# Side-chain changes in a nanobody designed against a UspA family protein

The starting design is a 112-residue nanobody modelled against a nucleotide-binding universal stress protein of the UspA family from Actinomycetes. It sits along one strand of the target and reaches the neighbouring helices.

Target sequence: MDTGPVVVGVDGGPDSRRALIWAADYARTVDAPLIALTAFDVAPVFGPYAMSGAESPKKLEEQARQVLADTVRDTLGPDAVVQQLVMRGHPAESIVAASRDARLVVVGSRGRGGFAGMLLGSVSQHVVPHAHCPVVVLPRRDAD

Starting nanobody: EVQLVESGGGLVQAGGSLRLSCVASGITLSNHENAWYRQPPGNERDWVATILRKITQYADSVKGRFTVSRDNAKNTLYLQMNSLEPEDTATYYCWDQESKIWGQGTLVTVSS

Structure prediction before any mutation:
Amino acid sequence: MDTGPVVVGVDGGPDSRRALIWAADYARTVDAPLIALTAFDVAPVFGPYAMSGAESPKKLEEQARQVLADTVRDTLGPDAVVQQLVMRGHPAESIVAASRDARLVVVGSRGRGGFAGMLLGSVSQHVVPHAHCPVVVLPRRDAD
Amino acid sequence: EVQLVESGGGLVQAGGSLRLSCVASGITLSNHENAWYRQPPGNERDWVATILRKITQYADSVKGRFTVSRDNAKNTLYLQMNSLEPEDTATYYCWDQESKIWGQGTLVTVSS
């Protein structure tokens, strides 16, 4: 019997940190593996490494891995059991690709690049209609 | 001692196929992020494919032609390479992200 992992998209922002917390609690509840996934690209939409677009692909990957590791540690603690995956390319497409083997995908409603007033950021807007499994979108909290 | 040992390289004509193997010892590959890289002669090492559990990702240049897989019982990572082109000529390396270990490499030469 094959039960897929819970996959959560992480960009280090507050909405994705809440998504990570929710996904971790859900994965524990249903006894499923948890994969925290981030992506990098030559023109990445994820936070701090977007400003280093002149960097080599190797350096961009290292930065993405550091952001992911820091986010998991800072959000769930150093002892959390979370598989960490860095994919190459557009974040939304990476999450859609991962959804083929996931039981559930969890994303925040916004990433770091969303406009105020939008209901969903560009990543969640793409993932919801194209995912191959159920999608949970954590709504934004205004105080964040 | 942790080692990754690639095999399966060789000389093949364009359009042909090869299957590369990477046998791990000293670590268990299940649930690790593993990858294949390749280094064409005189060039930098380029990413080819990644696998974590059943999630796979491929470089655009190989998508549709190469398939990465893992046999956990044999603790072995595979790269099935089909429709090979001369541009695929390179030394192929396997990588384990958690241990930060490279294999020694296996040479693939694709003749036209």

Residues are numbered sequentially along each chain, without an antibody numbering scheme. In the binder's CDR2 loop, Leu52 and Ile55 cover a hydrophobic patch formed by target Ile35, Leu85, Met87 and Ala98. Binder Arg53 and Lys54 rest against target Pro33 and Asp101 respectively, while Gln57 and framework Trp47 meet target Arg88. In CDR1, the Asn31 backbone hydrogen-bonds to target Gln83, and Glu33 forms a salt bridge with target Arg65, close to the like charge of target Glu61. Gln97 of CDR3 also hydrogen-bonds to that arginine.

All structures and binding effects described here are computed, and only experiments could confirm them.

## 1. Glu98 to Asn

Changing binder Glu98 to Asn makes predicted binding stronger. Neither side chain holds a steady contact with the target, and elsewhere binder Asn31 merely trades its backbone hydrogen bond to target Gln83 for packing. The contacts do not explain the gain, but Asn98 is carried forward.

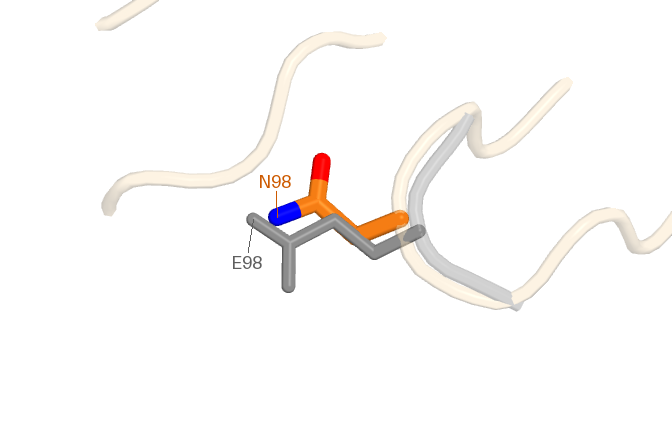
Binder Glu98 to Asn, with the old side chain gray and the new one orange; target residues, otherwise blue, are too distant to appear. Throughout, dashed lines are the polar contacts of just the one model drawn; a bond that most other predictions lack is treated as absent in the text.

## 2. Arg53 to Lys

With binder Arg53 changed to Lys, predicted binding is weaker. In the best design so far the arginine lies against target Pro5 and Ile35, whereas lysine touches only Pro33. Both are positive, so arginine's reach or shape probably makes the difference. Arg53 stays.

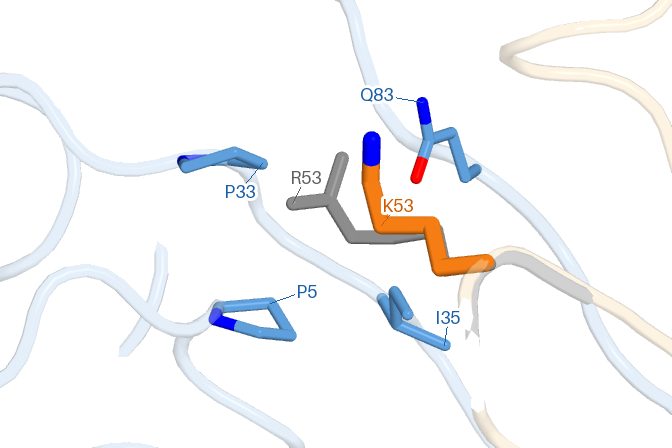
Binder Arg53 to Lys, beside target Pro5, Pro33, Ile35 and Gln83.

## 3. Ile55 to Leu and Gln97 to Tyr

Together, binder Ile55 to Leu and Gln97 to Tyr strengthen predicted binding. Leu55 keeps target Met87 and Ala98 but exchanges Leu85 for Ala97. Tyr97 still lies against target Arg65, a good partner for an aromatic ring, and its hydrogen bond goes to Glu61 instead.

Elsewhere, binder Glu44 and the Arg45 backbone engage target Lys58, and binder Asn98 hydrogen-bonds to target Gln83. Binder Asn31 and Leu52 lose their packing with target Gln83 and Ile35 respectively. Neither change can be credited alone, and both are kept.

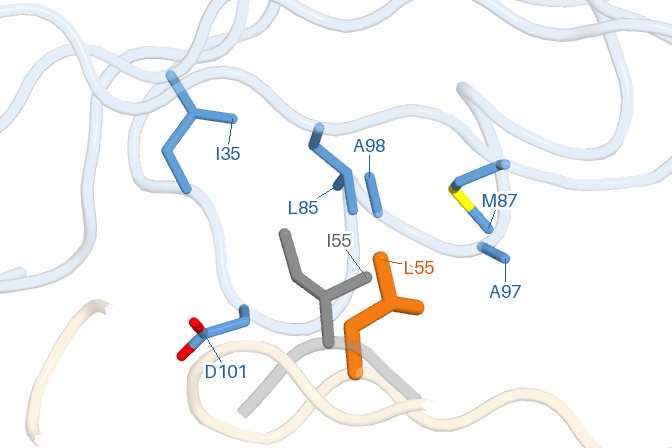
Binder Ile55 to Leu, among target Leu85, Met87, Ala97 and Ala98.

## 4. Asn31 to Phe, Leu55 to Ser and Asn98 to Tyr

Changing binder Asn31 to Phe, Leu55 to Ser and Asn98 to Tyr leaves predicted binding far weaker, and the nanobody cannot be placed reliably. Small, polar serine is a poor substitute for leucine against target Met87, Ala97 and Ala98, and the two rings might crowd target Gln83. Any of these could be responsible, and none is kept.

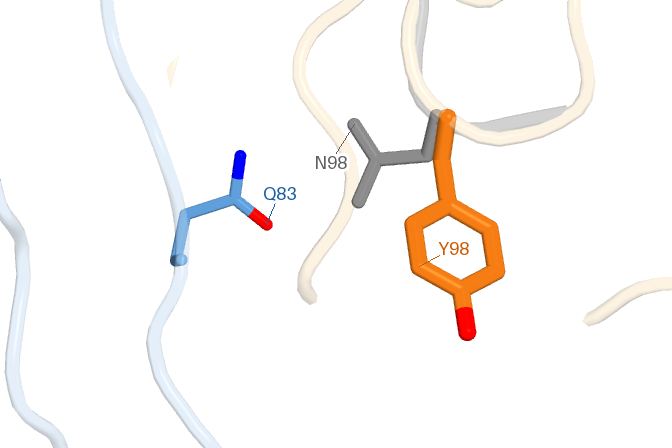
Binder Asn98 to Tyr, superimposed on the earlier pose near target Gln83.

## 5. Gln57 to Asn

Shortening binder Gln57 to Asn weakens predicted binding. Asparagine retains the packing with target Met87 and Arg88 and the hydrogen bond to the Arg88 backbone, so local contacts do not explain the loss. A wider shift may: the links to target Lys58 and from binder Asn98 to target Gln83 disappear, although binder Asn31, Glu33 and Leu52 gain contacts. Gln57 remains.

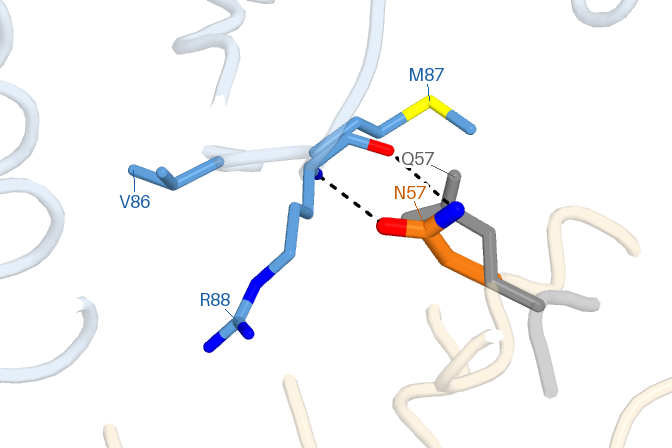
Binder Gln57 to Asn, alongside target Val86, Met87 and Arg88.

## 6. His32 to Gly, Glu33 to Arg and Tyr97 to Arg

The combination of binder His32 to Gly, Glu33 to Arg and Tyr97 to Arg gives much weaker predicted binding and no dependable model of the complex. Glu33 and Tyr97 both met target Arg65, so arginines in their place would probably be repelled. His32 only grazed target Gln83, but glycine may loosen the loop. The set is discarded.

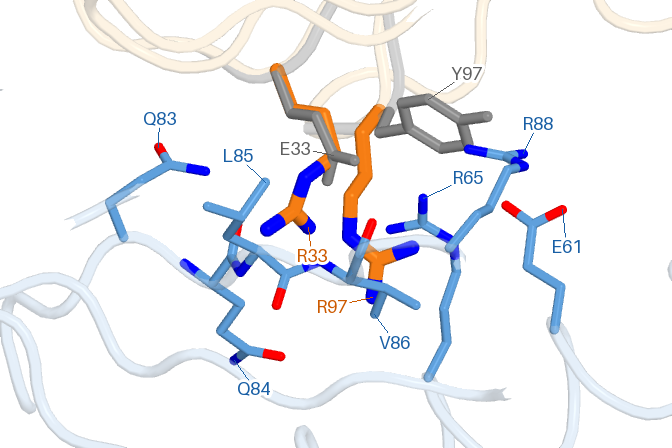
Binder Glu33 to Arg and Tyr97 to Arg, overlaid on the earlier pose near target Glu61, Arg65 and Leu85.

## 7. Gln57 to Glu

When binder Gln57 changes to Glu, predicted binding is far weaker and the pose becomes uncertain. Glutamine hydrogen-bonded to the backbone of target Arg88. Glutamate is similar in size but charged and unable to donate a hydrogen bond, which suggests that the amide matters. The change is dropped.

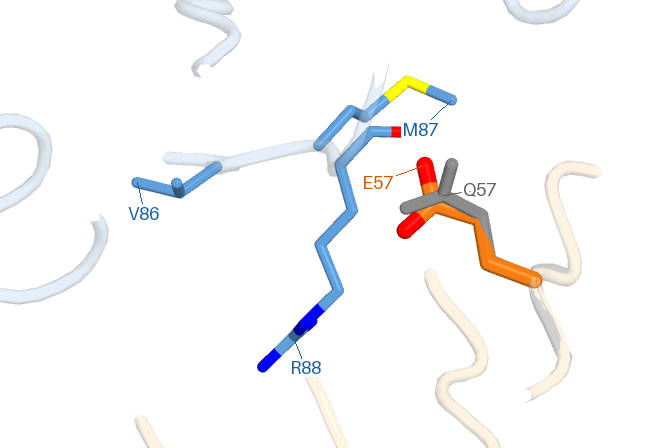
Binder Gln57 to Glu, placed on the earlier pose beside target Val86, Met87 and Arg88.

## 8. Arg53 to Leu

Binder Arg53 to Leu greatly weakens predicted binding. In the best design so far, arginine touches target Pro5 and forms a salt bridge with Asp101; leucine meets only Ile35. Binder Leu52 and Leu55 also gather on that residue and Tyr37 bonds to target Arg88, while the links to target Lys58 and binder Asn98's hydrogen bond vanish. The new contacts apparently cannot repay the lost polar ones, and Arg53 stays.

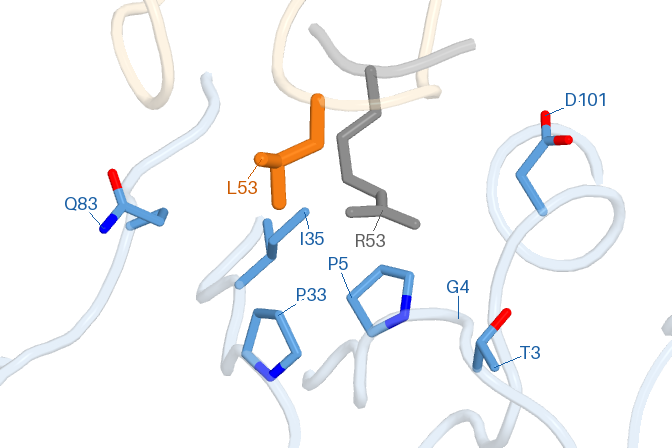
Binder Arg53 to Leu, near target Pro5, Ile35 and Asp101.

## 9. Leu52 to Pro

Changing binder Leu52 to Pro makes predicted binding much weaker, with no trustworthy placement. Leucine rested against target Gln83 and Leu85. Proline has less reach and restricts the backbone, so it may both lose that packing and distort CDR2. It is not adopted.

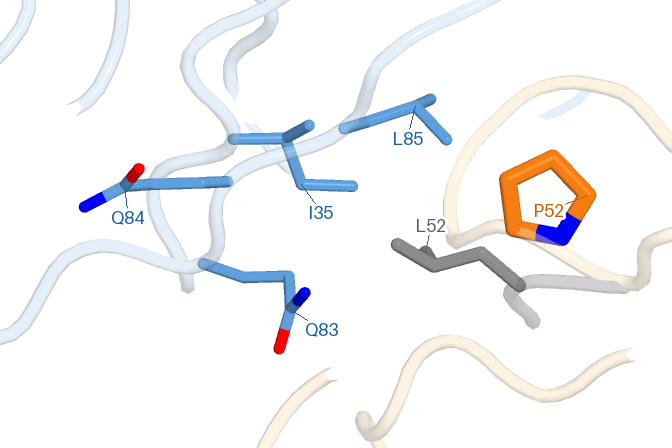
Binder Leu52 to Pro, superimposed on the earlier pose by target Ile35, Gln83 and Leu85.

## 10. Leu52 to Ile

With binder Leu52 changed to Ile, predicted binding is far weaker and the complex is poorly defined. Isoleucine matches leucine in size and hydrophobicity but branches nearer the backbone. The fit against target Gln83 and Leu85 therefore seems to depend on shape, and Leu52 is retained.

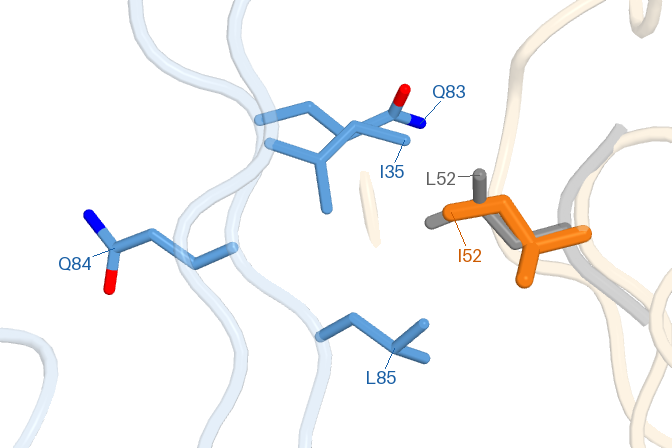
Binder Leu52 to Ile, with target Ile35, Gln83, Gln84 and Leu85.

## 11. Glu33 to Asp and Leu52 to Phe

Pairing binder Glu33 to Asp with Leu52 to Phe sharply weakens predicted binding, leaving no reliable pose. Aspartate keeps the charge but may fall short of target Arg65, and phenylalanine may be too bulky beside target Gln83 and Leu85. The effects cannot be separated, and both changes are dropped.

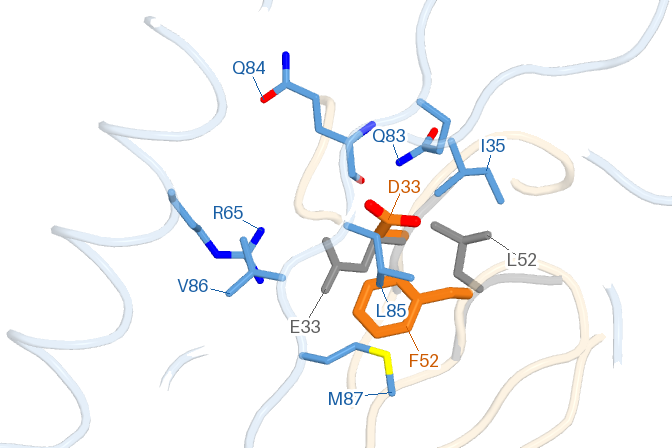
Binder Glu33 to Asp and Leu52 to Phe, overlaid on the earlier pose near target Arg65, Gln83 and Leu85.

## 12. Arg53 to Gln and Gln57 to Asn

Binder Arg53 to Gln together with Gln57 to Asn gives far weaker predicted binding. Position 53 gives up target Pro5 and the Asp101 salt bridge for packing with Ile35 and a hydrogen bond to Gln83. Asn57 keeps target Met87 and the Arg88 backbone bond but no longer packs against Arg88. The links to target Lys58 also go. The loss exceeds that from Asn57 alone, suggesting that Gln53 is costly in this setting. Neither is kept.

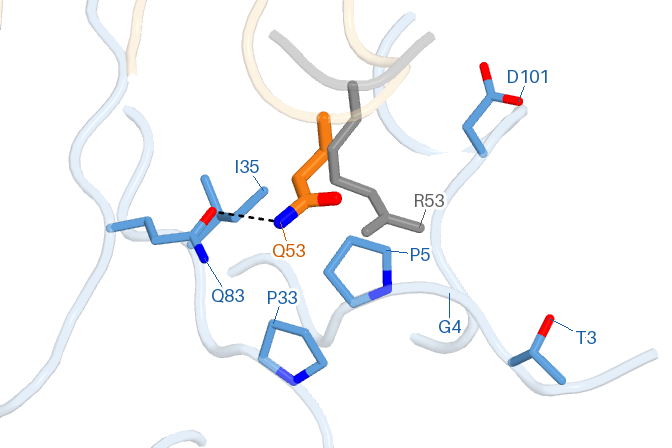
Binder Arg53 to Gln, among target Pro5, Ile35, Gln83 and Asp101.

## 13. Glu33 to Leu

After binder Glu33 changes to Leu, predicted binding is much weaker and the nanobody's position is unresolved. Leucine could in principle still touch target Leu85, but it cannot form the salt bridge with target Arg65. That charge pair is probably an anchor, and Glu33 stays.

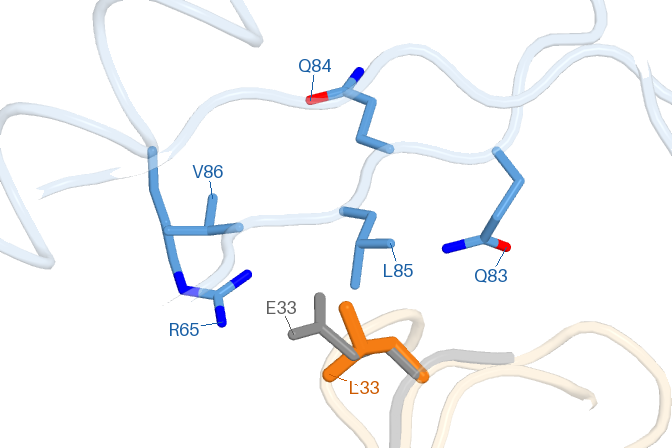
Binder Glu33 to Leu, placed on the earlier pose near target Arg65, Leu85 and Val86.

## 14. Arg53 to Gln, Leu55 to Ile and Gln57 to Asn

Changing binder Arg53 to Gln, Leu55 to Ile and Gln57 to Asn makes predicted binding stronger. Gln53 and Asn57 make the same contacts as in trial 12, while Ile55 keeps target Ala98 and exchanges Met87 and Ala97 for Leu85. Binder Glu33 gains a hydrogen bond to the target Val86 backbone, and binder Asn31 and Leu52 regain target Gln83 and Ile35 respectively. The links to target Lys58 and binder Asn98's hydrogen bond are lost.

Only position 55 differs from trial 12, so isoleucine turns a large loss into a gain in this background. Its shape may suit the way the loop sits with Gln53 and Asn57, without being preferable in every setting. All three changes are carried forward.

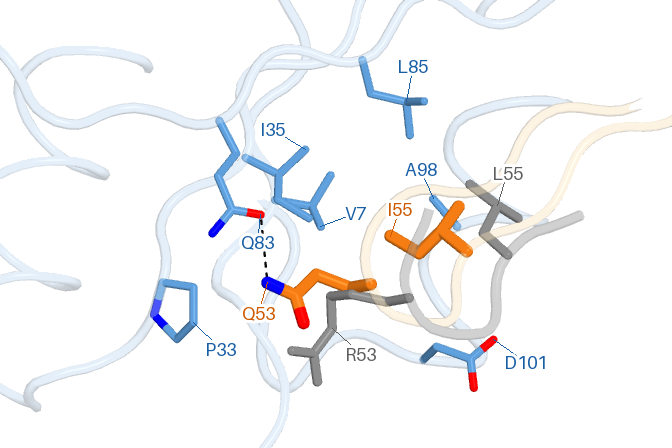
Binder Leu55 to Ile and Arg53 to Gln, with target Ile35, Gln83, Leu85 and Ala98.

## 15. Gln53 to Lys, Thr56 to Tyr and Asn57 to Pro

Binder Gln53 to Lys, Thr56 to Tyr and Asn57 to Pro together leave predicted binding far weaker, without a credible pose. The changes at 53 and 57 remove amides that bonded to target Gln83 and the Arg88 backbone. Tyrosine adds bulk where threonine only brushed target Met87, and proline may bend the loop. No single cause is isolated, and the set is discarded.

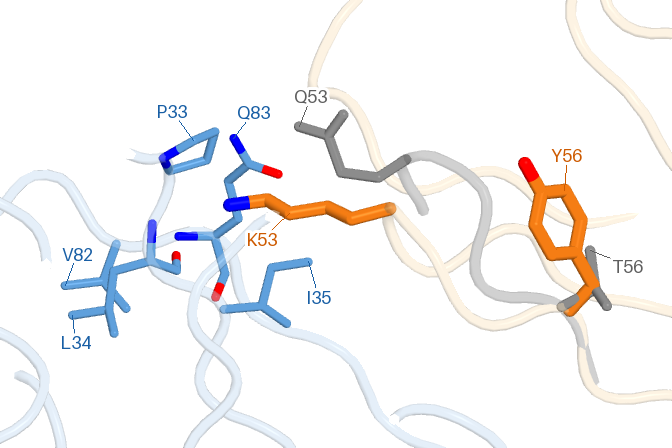
Binder Gln53 to Lys and Thr56 to Tyr, superimposed on the earlier pose near target Pro33, Ile35 and Gln83.

## 16. Asn34 to Thr

With binder Asn34 changed to Thr, predicted binding is stronger. Neither residue touches the target consistently, so the contacts offer no explanation. Threonine favors extended backbones and might steady the neighbouring binder Glu33, though this is conjecture. Thr34 joins the best design so far.

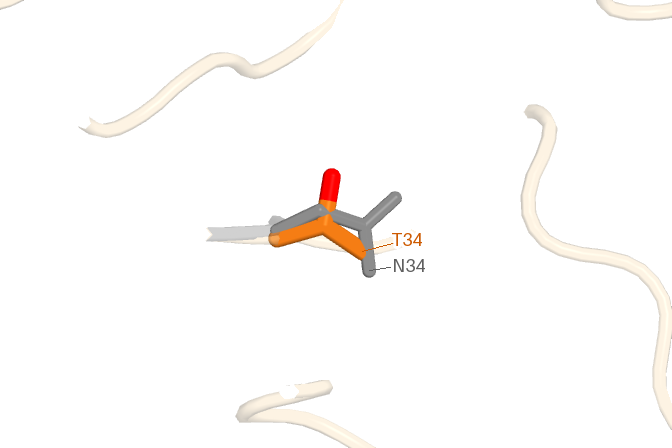
Binder Asn34 to Thr, with no target residue near enough to show.

## 17. Asn31 to His

Binder Asn31 to His leaves predicted binding essentially unchanged. Both residues lie against target Gln83 and hydrogen-bond to it, so they appear to do the same job. Asn31 is retained.

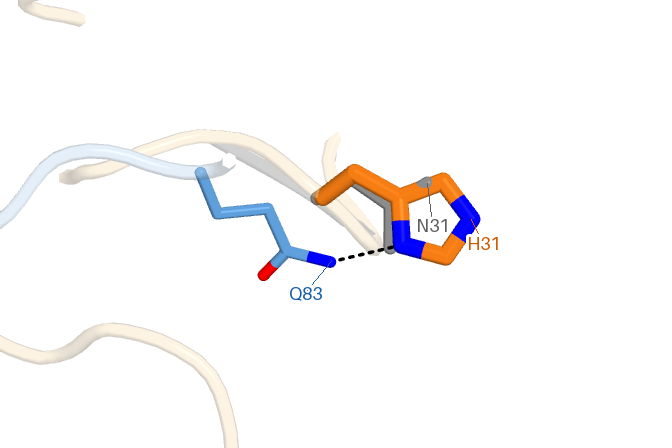
Binder Asn31 to His, next to target Gln83.

## 18. Gln53 to Glu and Tyr97 to Gln

Changing binder Gln53 to Glu and Tyr97 to Gln makes predicted binding much weaker. Glu53 keeps the contacts with target Ile35 and Gln83 but brings a charge against a partly hydrophobic surface. Gln97 hydrogen-bonds to target Arg65 instead of Glu61, and binder Glu33 now lies near the like charge of target Glu61. Either change could account for the loss, and neither is kept.

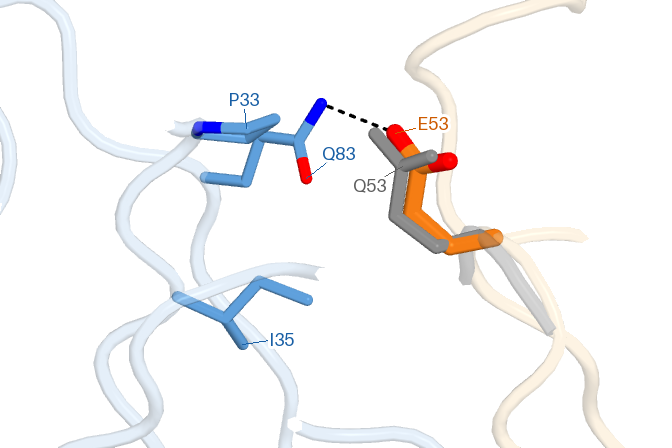
Binder Gln53 to Glu, beside target Pro33, Ile35 and Gln83.

## The resulting design

The best design overall comes from trial 16: EVQLVESGGGLVQAGGSLRLSCVASGITLSNHETAWYRQPPGNERDWVATILQKITNYADSVKGRFTVSRDNAKNTLYLQMNSLEPEDTATYYCWDYNSKIWGQGTLVTVSS

It differs from the start by Asn34 to Thr, Arg53 to Gln, Gln57 to Asn, Gln97 to Tyr and Glu98 to Asn, with position 55 back at isoleucine. Its predicted binding is far stronger than that of the starting design, and its interface is modelled with confidence.

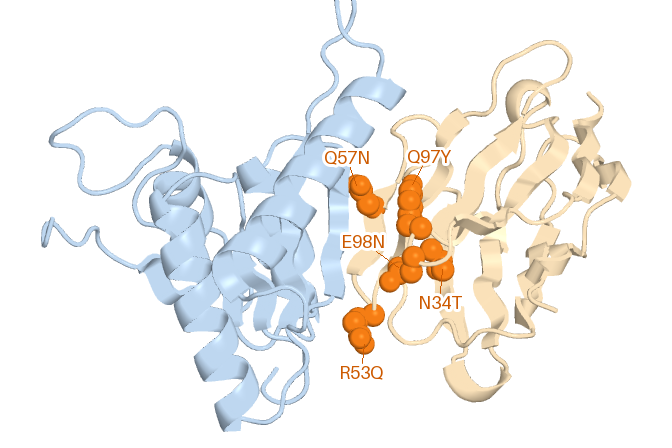
The whole final complex, with the target pale blue, the binder pale orange and side chains that differ from the start as orange spheres.

## What this target wants from a binder

The predictions favor hydrophobic cover over target Ile35, Leu85 and Ala98, bordered by polar contacts. Binder position 52 is best served by leucine, and position 55 by isoleucine when Gln53 and Asn57 accompany it. Those two neutral amides hydrogen-bond to target Gln83 and the Arg88 backbone, and are best judged together with position 55.

At binder position 33 the predictions favor glutamate, which pairs with target Arg65 and bonds to the Val86 backbone. Binder Tyr97 spans target Glu61 and Arg65, although its contribution is never isolated. Around this core, binder position 31 accepts asparagine or histidine, Tyr37 and Trp47 meet target Arg88, and Lys54 rests against target Asp101. Binder Thr34 and Asn98 help without steady contacts in the final model.

The changes to avoid, on these predictions, are removing the acid at binder position 33, reshaping Leu52 even to isoleucine, and placing glutamate at 57. Lysine and leucine also fare poorly at 53. Chemical similarity alone is an unreliable guide on this surface, where branching and neighbouring residues can decide the outcome.